The target is a HypC/HybG/HupF family hydrogenase formation chaperone from the Terrabacteria group.

Target sequence: MCLGIPAMVIEKGDNNSAIVSVQDIKQKISIALVDVNIGDWVLVHAGFAINKLEEADAQETLQILKELEIL

Starting nanobody, numbered sequentially along the chain: QVQLVESGGGLVQAGGSLRLSCAASGRTEGVLNTGWFRQAPGKEREFVAAIASIDGIKYYADSVKGRFTISRDNAKNTVYLQMNSLKPEDTAVYYCAALKSLGGYGYYYDNEEYWGQGTQVTVSS

Co-folded model of the target and the binder:
Amino acid sequence: MCLGIPAMVIEKGDNNSAIVSVQDIKQKISIALVDVNIGDWVLVHAGFAINKLEEADAQETLQILKELEIL
Amino acid sequence: QVQLVESGGGLVQAGGSLRLSCAASGRTEGVLNTGWFRQAPGKEREFVAAIASIDGIKYYADSVKGRFTISRDNAKNTVYLQMNSLKPEDTAVYYCAALKSLGGYGYYYDNEEYWGQGTQVTVSS
């Protein structure tokens, strides 16, 4: 359950960084651990993208997190 | 709001060891991770290692796995990077960095990066 929060990559930056969107909130995170492209979904833990996700899995996880009032 | 001060850099022969320290001060509530980046001359800054604040999970770049160990002393608010089996390719300025959430520990709030001044590590062959 401490695997992270799904977010979509919307911009790539310098030094293995990216901007992701979580429910329309932009966050700067590290993509040093996974290869990602704009439009990909990732799990974010402690400011790192730790896995890539399929969109359907990301949306399901987000719904669960909303129901648990984590988001 | 967060100040980071690195120490422990220096000159060492290949195969040797160094321990870097990163002391944090200021308003550290909401820090998500603290870690290390490095930059060699003419190269982009690259990730080395980080430790998550909330659960202590550690992350390492592939190039340092098995040789470097990150750890945290919560009482001293200090993160350490133990660097063993050093290679000339590890020569770089090492920067401590912390990522702080602007909404406390919330994952869906904006965040802000804080950086130290850097400490030089030179590994001679």
């Amino acid at each position: 359950m401490c695997l992270g929060i799904p977010a979509m990559v919307i911009e790539k930056g310098d030094n293995n960084s990216a901007i992701v969107s979580v429910q329309d909130i932009k966050q700067k995170i590290s993509i040093a651990l996974v290869d990602v492209n704009i439009g990909d979904w990732v799990l974010v833990h402690a400011g790192f993208a730790i896995n890539k996700l399929e969109e359907a899995d990301a949306q399901e996880t987000l719904q669960i997190l909303k129901e648990l009032e984590i988001l | 709001q967060v100040q980071l001060v690195e120490s422990g850099g220096g000159l060492v022969q290949a195969g040797g060891s160094l321990r870097l320290s990163c002391a944090a001060s200021g308003r550290t509530e909401g820090v998500l991770n603290t870690g290390w980046f490095r930059q060699a001359p003419g190269k982009e800054r690259e990730f080395v290692a980080a430790i998550a604040s909330i659960d202590g999970i550690k992350y390492y770049a592939d190039s340092v796995k098995g040789r470097f160990t990150i750890s945290r002393d919560n009482a001293k608010n200090t993160v350490y990077l133990q660097m063993n089996s050093l290679k000339p390719e590890d020569t770089a300025v090492y920067y401590c960095a912390a990522l702080k959430s602007l909404g406390g520990y919330g994952y869906y709030y904006d965040n802000e990066e804080y950086w130290g001044q850097g400490t030089q590590v030179t590994v001679s062959s």

All structures and binding changes described here are computed predictions, not measurements.

## Design 1: positions 33, 109 and 113

Substituting the binder's Asn33 to Tyr (CDR1), Tyr109 to Phe and Glu113 to Phe (both CDR3) greatly weakens the predicted interaction relative to the starting nanobody, the first incumbent. Originally, Asn33 hydrogen-bonds to the backbone of target Ala46, the Tyr109 backbone bonds to target Gln27, and Glu113 forms a salt bridge with target Lys28. Phenylalanine cannot supply that charge, but the variant has no reliable placement and the cause remains unresolved.

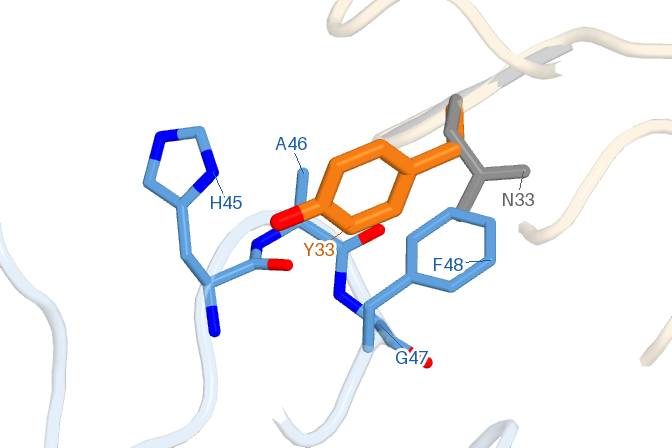
Asn33 to Tyr, overlaid on the incumbent's pose near target Ala46 and Phe48, with the old side chain gray, the new one orange and target residues blue. In every panel, a dashed line is a polar contact in that particular model; some don't hold up in repeat predictions, and the text doesn't count them.

## Design 2: positions 33, 107 and 108

In terms of predicted binding, Asn33 to His, Tyr107 to Asp and Tyr108 to Phe together improve on the incumbent and are carried forward. His33 keeps the bond to target Ala46 and the contact with Phe48, adding Gly47. In CDR3, Asp107 pairs its backbone with target Lys26, whereas Tyr107 had no stable partner, and residue 108 moves from target Val22 to Ile19 and Lys26. Binder Tyr109 also pairs with that lysine's backbone, suggesting a better fit along the target strand, though no single substitution can be credited.

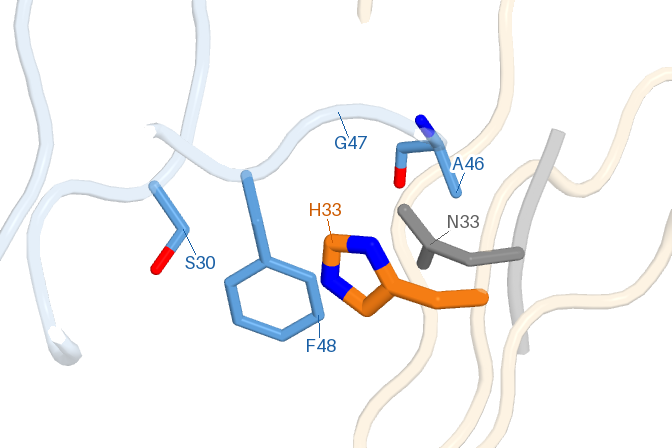
Asn33 to His beside target Ala46, Gly47 and Phe48.

## Design 3: position 33

With His33 to Tyr in place, the target is predicted to be engaged far worse than by the incumbent. No dependable complex emerges. Histidine, like asparagine, offers a hydrogen-bond donor near the main chain; tyrosine's distant hydroxyl and larger ring probably cannot fit against the target's Ala46–Gly47 loop in the same way.

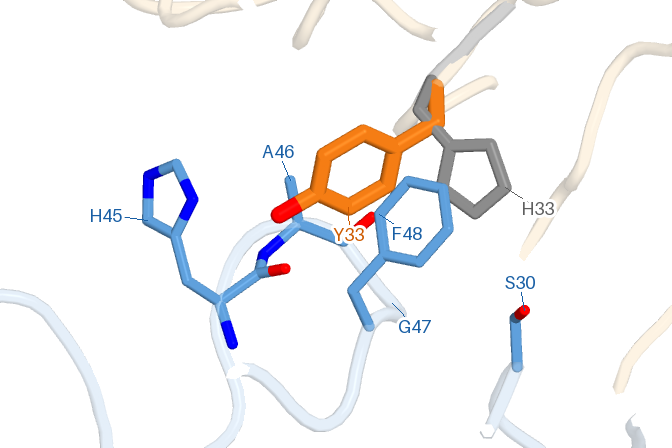
His33 to Tyr, overlaid on the incumbent's pose near target Ala46, Gly47 and Phe48.

## Design 4: positions 54 and 107

For Ile54 to Val (CDR2) with Asp107 to Trp, the predicted binding outlook is neutral, and the incumbent stays. Either residue at 54 only grazes target His45. Trp107 loses the backbone bond to target Lys26 and finds no lasting replacement, which suggests that this bond is dispensable.

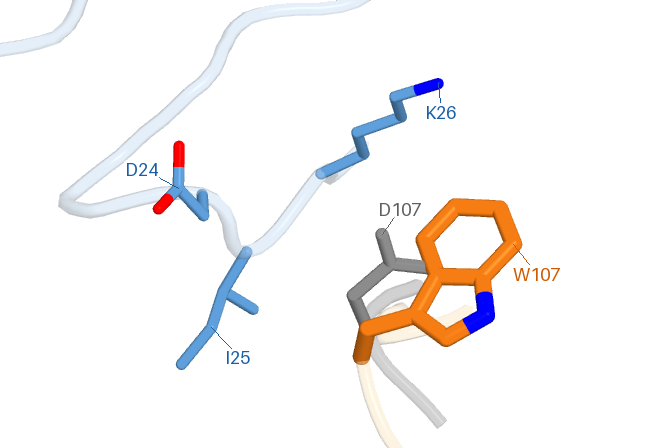
Asp107 to Trp near target Asp24, Ile25 and Lys26.

## Design 5: positions 57, 109 and 111

Given Ile57 to Arg (CDR2), Tyr109 to Met and Asn111 to Met (CDR3), the binder is expected to bind far worse, and it cannot be placed with confidence. In the incumbent, Ile57 rests against target His45, Tyr109 covers target Ile25 and Gln27, and Asn111 bonds to the backbone of target Lys28. The added charge, lost ring or lost amide could each contribute.

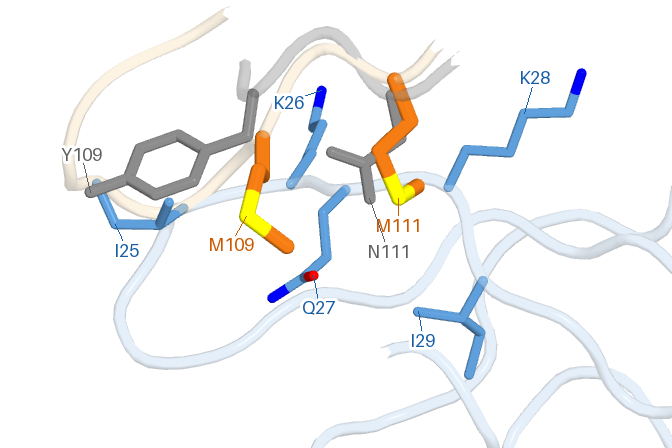
Tyr109 to Met and Asn111 to Met, overlaid on the incumbent's pose along target Ile25 to Ile29.

## Design 6: positions 33, 109 and 111

Predicted binding, given His33 to Phe, Tyr109 to Gly and Asn111 to Pro, drops steeply, leaving no credible pose. Phenylalanine cannot donate a hydrogen bond to target Ala46, glycine has no side chain to cover target Ile25, and proline lacks the amide that bonded to target Lys28. Their effects cannot be separated here.

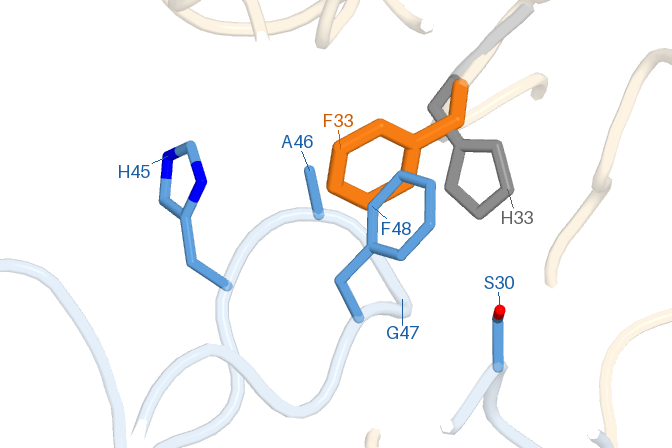
His33 to Phe, overlaid on the incumbent's pose near target Ala46, Gly47 and Phe48.

## Design 7: position 59

Tyr59 to Leu, in CDR2, weakens the predicted interaction. Leucine keeps the hydrophobic contacts with target Leu33, Phe48 and Ile50 but loses the hydrogen bond to target His45. A new salt bridge between binder Asp107 and target Lys26 does not make up the difference. Tyrosine probably suits this site because it combines a nonpolar ring with a polar tip.

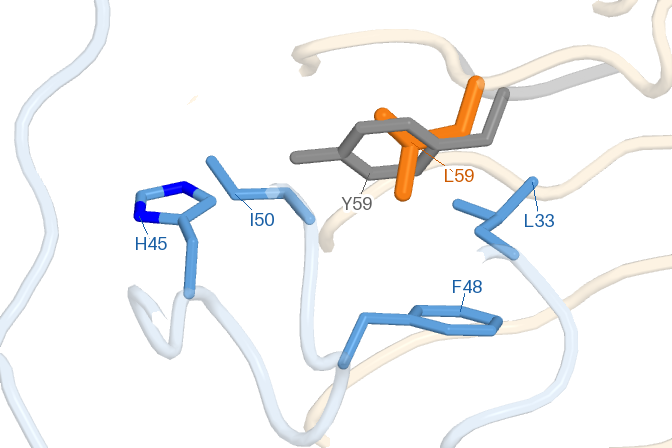
Tyr59 to Leu among target Leu33, His45, Phe48 and Ile50.

## Design 8: position 32

In terms of predicted binding, Leu32 to Ile in CDR1 is neither a gain nor a loss, and it is not retained. Both isomers lie against target Ala46, so this contact seems indifferent to branching. Some CDR3 contacts lapse, including binder Leu99 with target Gly47, without evident cost.

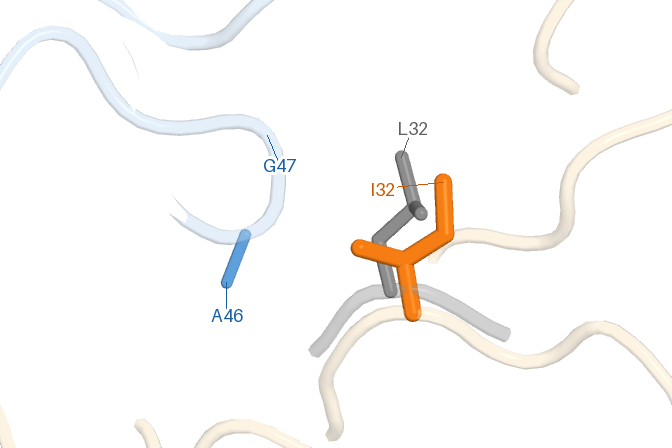
Leu32 to Ile beside target Ala46 and Gly47.

## Design 9: positions 32, 52 and 99

With Leu32 to Phe, Ala52 to Asp (CDR2) and Leu99 to Phe (CDR3) in place, predicted engagement is much poorer and the binding mode becomes uncertain. The original residues all border the target's His45–Gly47 segment, Ala52 only lightly. Enlarging them together may crowd it, or the aspartate may be poorly solvated there.

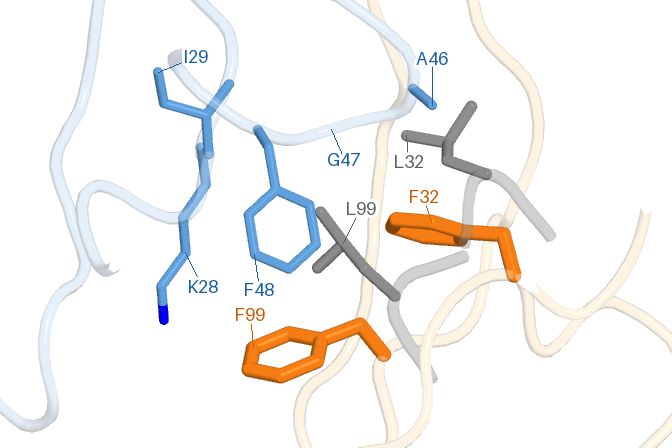
Leu32 to Phe and Leu99 to Phe near target Ile29, Ala46 and Gly47.

## Design 10: positions 32, 107 and 109

For Leu32 to Thr, Asp107 to Ser and Tyr109 to Trp, the predicted outlook is strongly negative, with no trustworthy complex. Threonine offers target Ala46 less nonpolar surface, and tryptophan may be too broad for the site at target Ile25 and Gln27. Serine seems a less likely cause, since residue 107 bonds through its backbone and has already tolerated replacement.

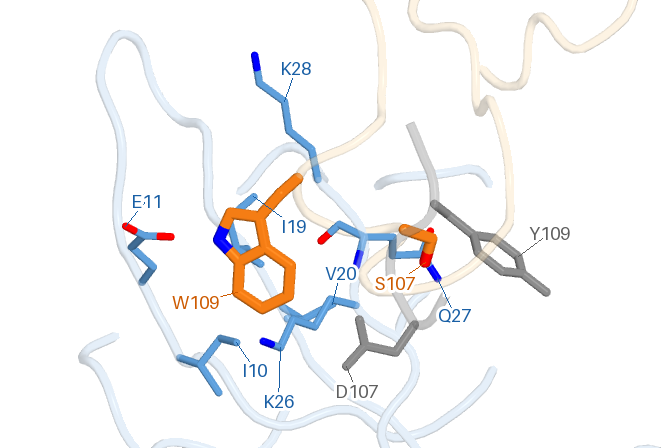
Tyr109 to Trp and Asp107 to Ser, overlaid on the incumbent's pose near target Ile19, Lys26 and Gln27.

## Design 11: position 111

Given Asn111 to Ala, the binder is expected to bind better, and this design becomes the incumbent. Alanine gives up the hydrogen bond to the backbone of target Lys28 and only brushes that residue, but binder Tyr109 now pairs with the same backbone. The smaller side chain may let CDR3 lie more closely along the strand. Binder Leu32 also reaches target Gly47, and framework Phe37 replaces Phe47 against target Ala32.

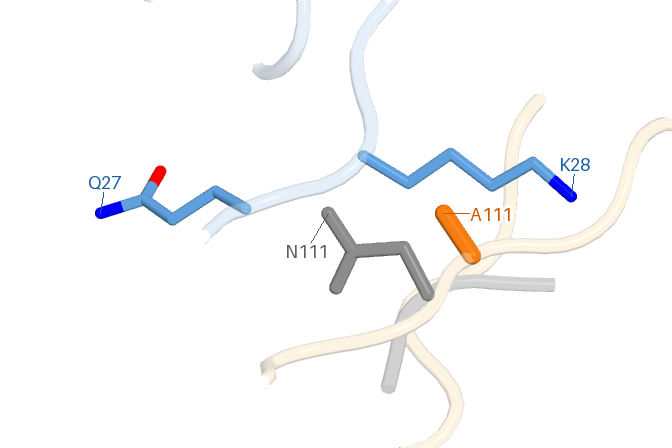
Asn111 to Ala beside target Gln27 and Lys28.

## Design 12: positions 107 and 109

Predicted binding, given Asp107 to Ser and Tyr109 to Gly, falls sharply. Residue 109 loses its cover of target Ile25 and Gln27 and its backbone pairing with Lys26 and Lys28, leaving a backbone bond to Gln27. Ser107 no longer bonds to target Lys26, and binder Phe108 slips from target Ile19 toward Val22 and Ile25. CDR3 appears to have lost its alignment with the strand.

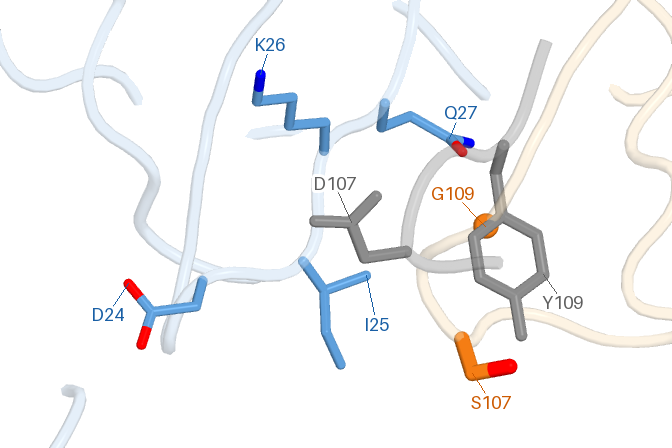
Tyr109 to Gly and Asp107 to Ser along target Asp24 to Gln27.

## Design 13: positions 109 and 113

Tyr109 to Gly with Glu113 to Gln greatly weakens the predicted interaction. The pose shifts, Gly109 again bonds only to target Gln27, and the unchanged binder Asp107 lets go of target Lys26. Glu113 by now merely skims target Asn15, and Gln113 has no persistent contact. Although never tested alone, the flexible glycine is the likely common cause here and in design 12.

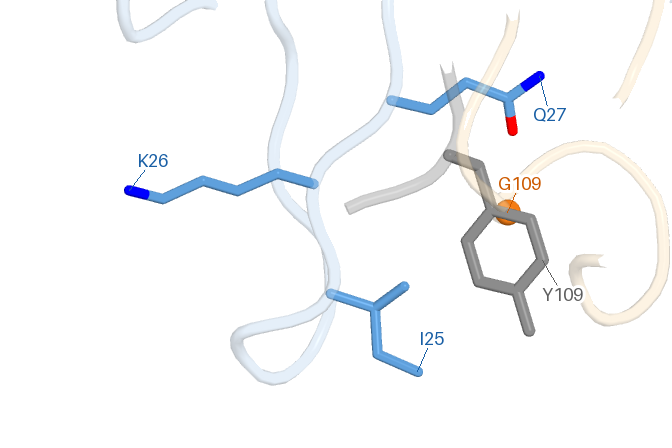
Tyr109 to Gly beside target Ile25, Lys26 and Gln27.

## Design 14: positions 99 and 108

In terms of predicted binding, Leu99 to Phe with Phe108 to Tyr is an improvement, and both pass into the incumbent. Phe99 keeps leucine's contact with target Gly47 and extends to Ile29 and Ser30, while Tyr108 meets target Ile19 and Lys26 as before. Framework Phe47 regains target Ala32. The wider reach of Phe99 is a plausible, though unisolated, explanation, and suggests that this substitution alone does not account for design 9.

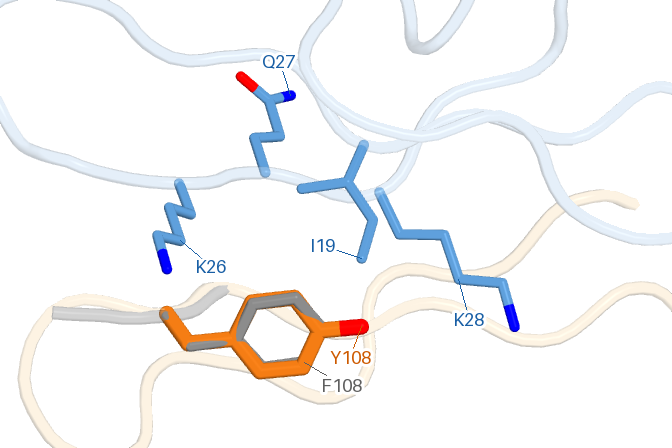
Phe108 to Tyr near target Ile19 and Lys26.

## Design 15: position 33

With His33 to Phe in place, predicted engagement is far worse, and no pose is well supported. Phenylalanine could offer nonpolar contact to target Gly47 and Phe48 but no hydrogen bond to Ala46. Together with design 3, this implies that the site needs a compact donor, and that aromaticity is not enough.

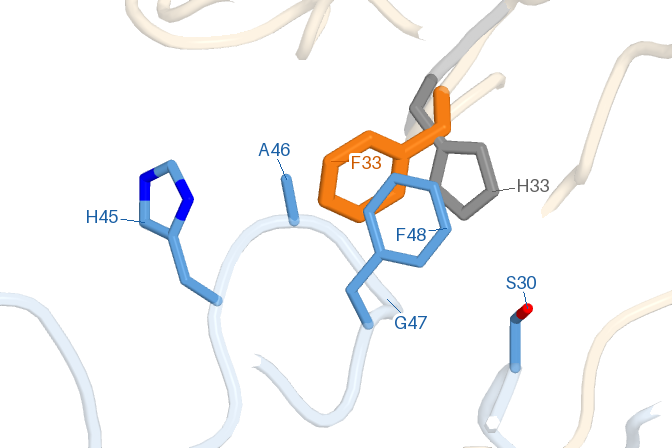
His33 to Phe, overlaid on the incumbent's pose near target Ser30, Ala46 and Phe48.

## Design 16: positions 50, 99 and 110

For Ala50 to Ser (CDR2), Phe99 to Tyr and Asp110 to Asn (CDR3), the predicted outlook is strongly negative, and the binder's placement is unresolved. Ala50 sits against target Phe48 and Phe99 against target Ile29 to Gly47, so either added hydroxyl might be buried without a partner. Asp110 has only marginal contact with target Lys28, although losing its charge could also matter.

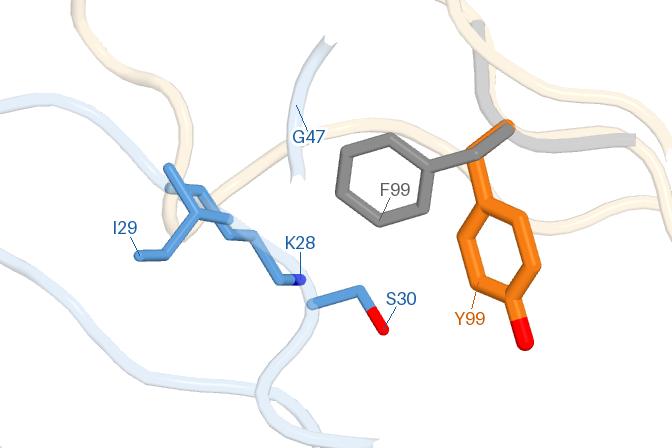
Phe99 to Tyr, overlaid on the incumbent's pose near target Ile29, Ser30 and Gly47.

## Design 17: position 111

Given Ala111 to Pro, the binder is expected to bind far worse. Proline makes fuller contact with target Lys28, but binder Leu32, Phe37 and Phe99 lose target Gly47, Ala32 and Ile29, respectively, while framework Phe47 gains target Phe48. Its rigid ring may distort CDR3, so that a local gain comes at the expense of the wider fit.

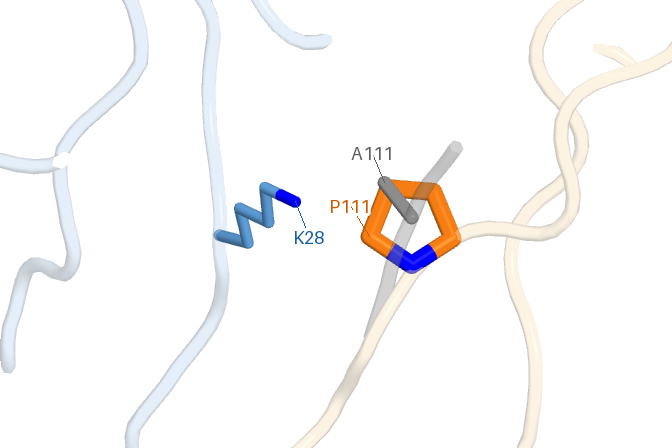
Ala111 to Pro beside target Lys28.

## Design 18: position 59

Predicted binding, given Tyr59 to Ser, drops steeply, and no convincing complex remains. Serine keeps a hydroxyl but is probably too short to reach target His45 or cover Leu33, Phe48 and Ile50. The milder loss with leucine suggests that both hydrophobic bulk and the hydrogen bond contribute.

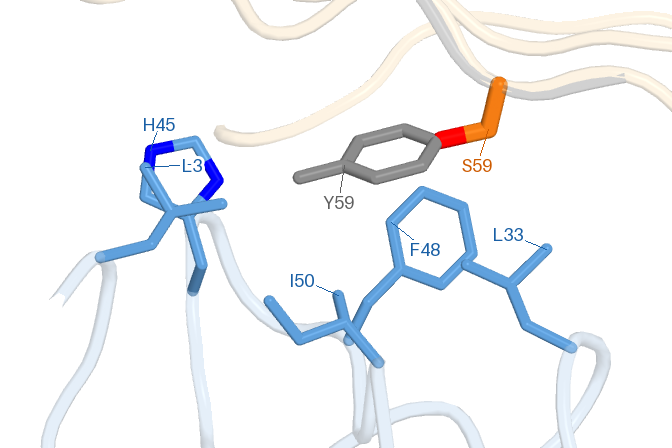
Tyr59 to Ser, overlaid on the incumbent's pose near target Leu33, His45, Phe48 and Ile50.

## The final design and the target's preferences

Design 14 is the best overall, with a confidently modelled interface and far better predicted binding than the start. Its net substitutions are Asn33 to His, Leu99 to Phe, Tyr107 to Asp and Asn111 to Ala.

Final sequence: QVQLVESGGGLVQAGGSLRLSCAASGRTEGVLHTGWFRQAPGKEREFVAAIASIDGIKYYADSVKGRFTISRDNAKNTVYLQMNSLKPEDTAVYYCAAFKSLGGYGDYYDAEEYWGQGTQVTVSS

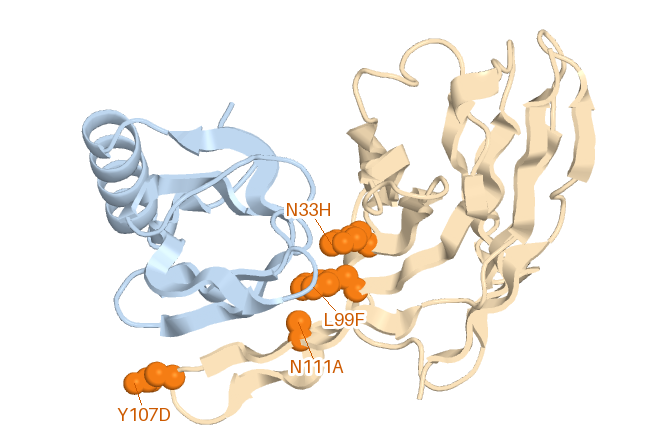
The final complex, with the target pale blue, the binder pale orange and side chains that differ from the start shown as orange spheres.

The predictions favor a binder that holds two target regions. Around target His45 to Ile50, they favor a compact donor at binder position 33, histidine in the best design, and tyrosine at 59 to join hydrophobic cover with a hydrogen bond. Leucine or isoleucine serves at 32. Binder Ala50 and Ile57, framework Phe37 and Phe47, and a hydrogen bond from Asp55 to target His45 complete this face, though their individual contributions are untested.

Along target Ile25 to Ser30, the predictions favor backbone pairing by CDR3, with tyrosine at 109, a small alanine at 111 and probably phenylalanine at 99. Either phenylalanine or tyrosine fits at 108, and 107 appears tolerant. The clearest things to avoid are tyrosine or phenylalanine at 33, leucine or especially serine at 59, and proline at 111. Replacing Tyr109, particularly with glycine, is also disfavored, though that evidence comes only from combined substitutions.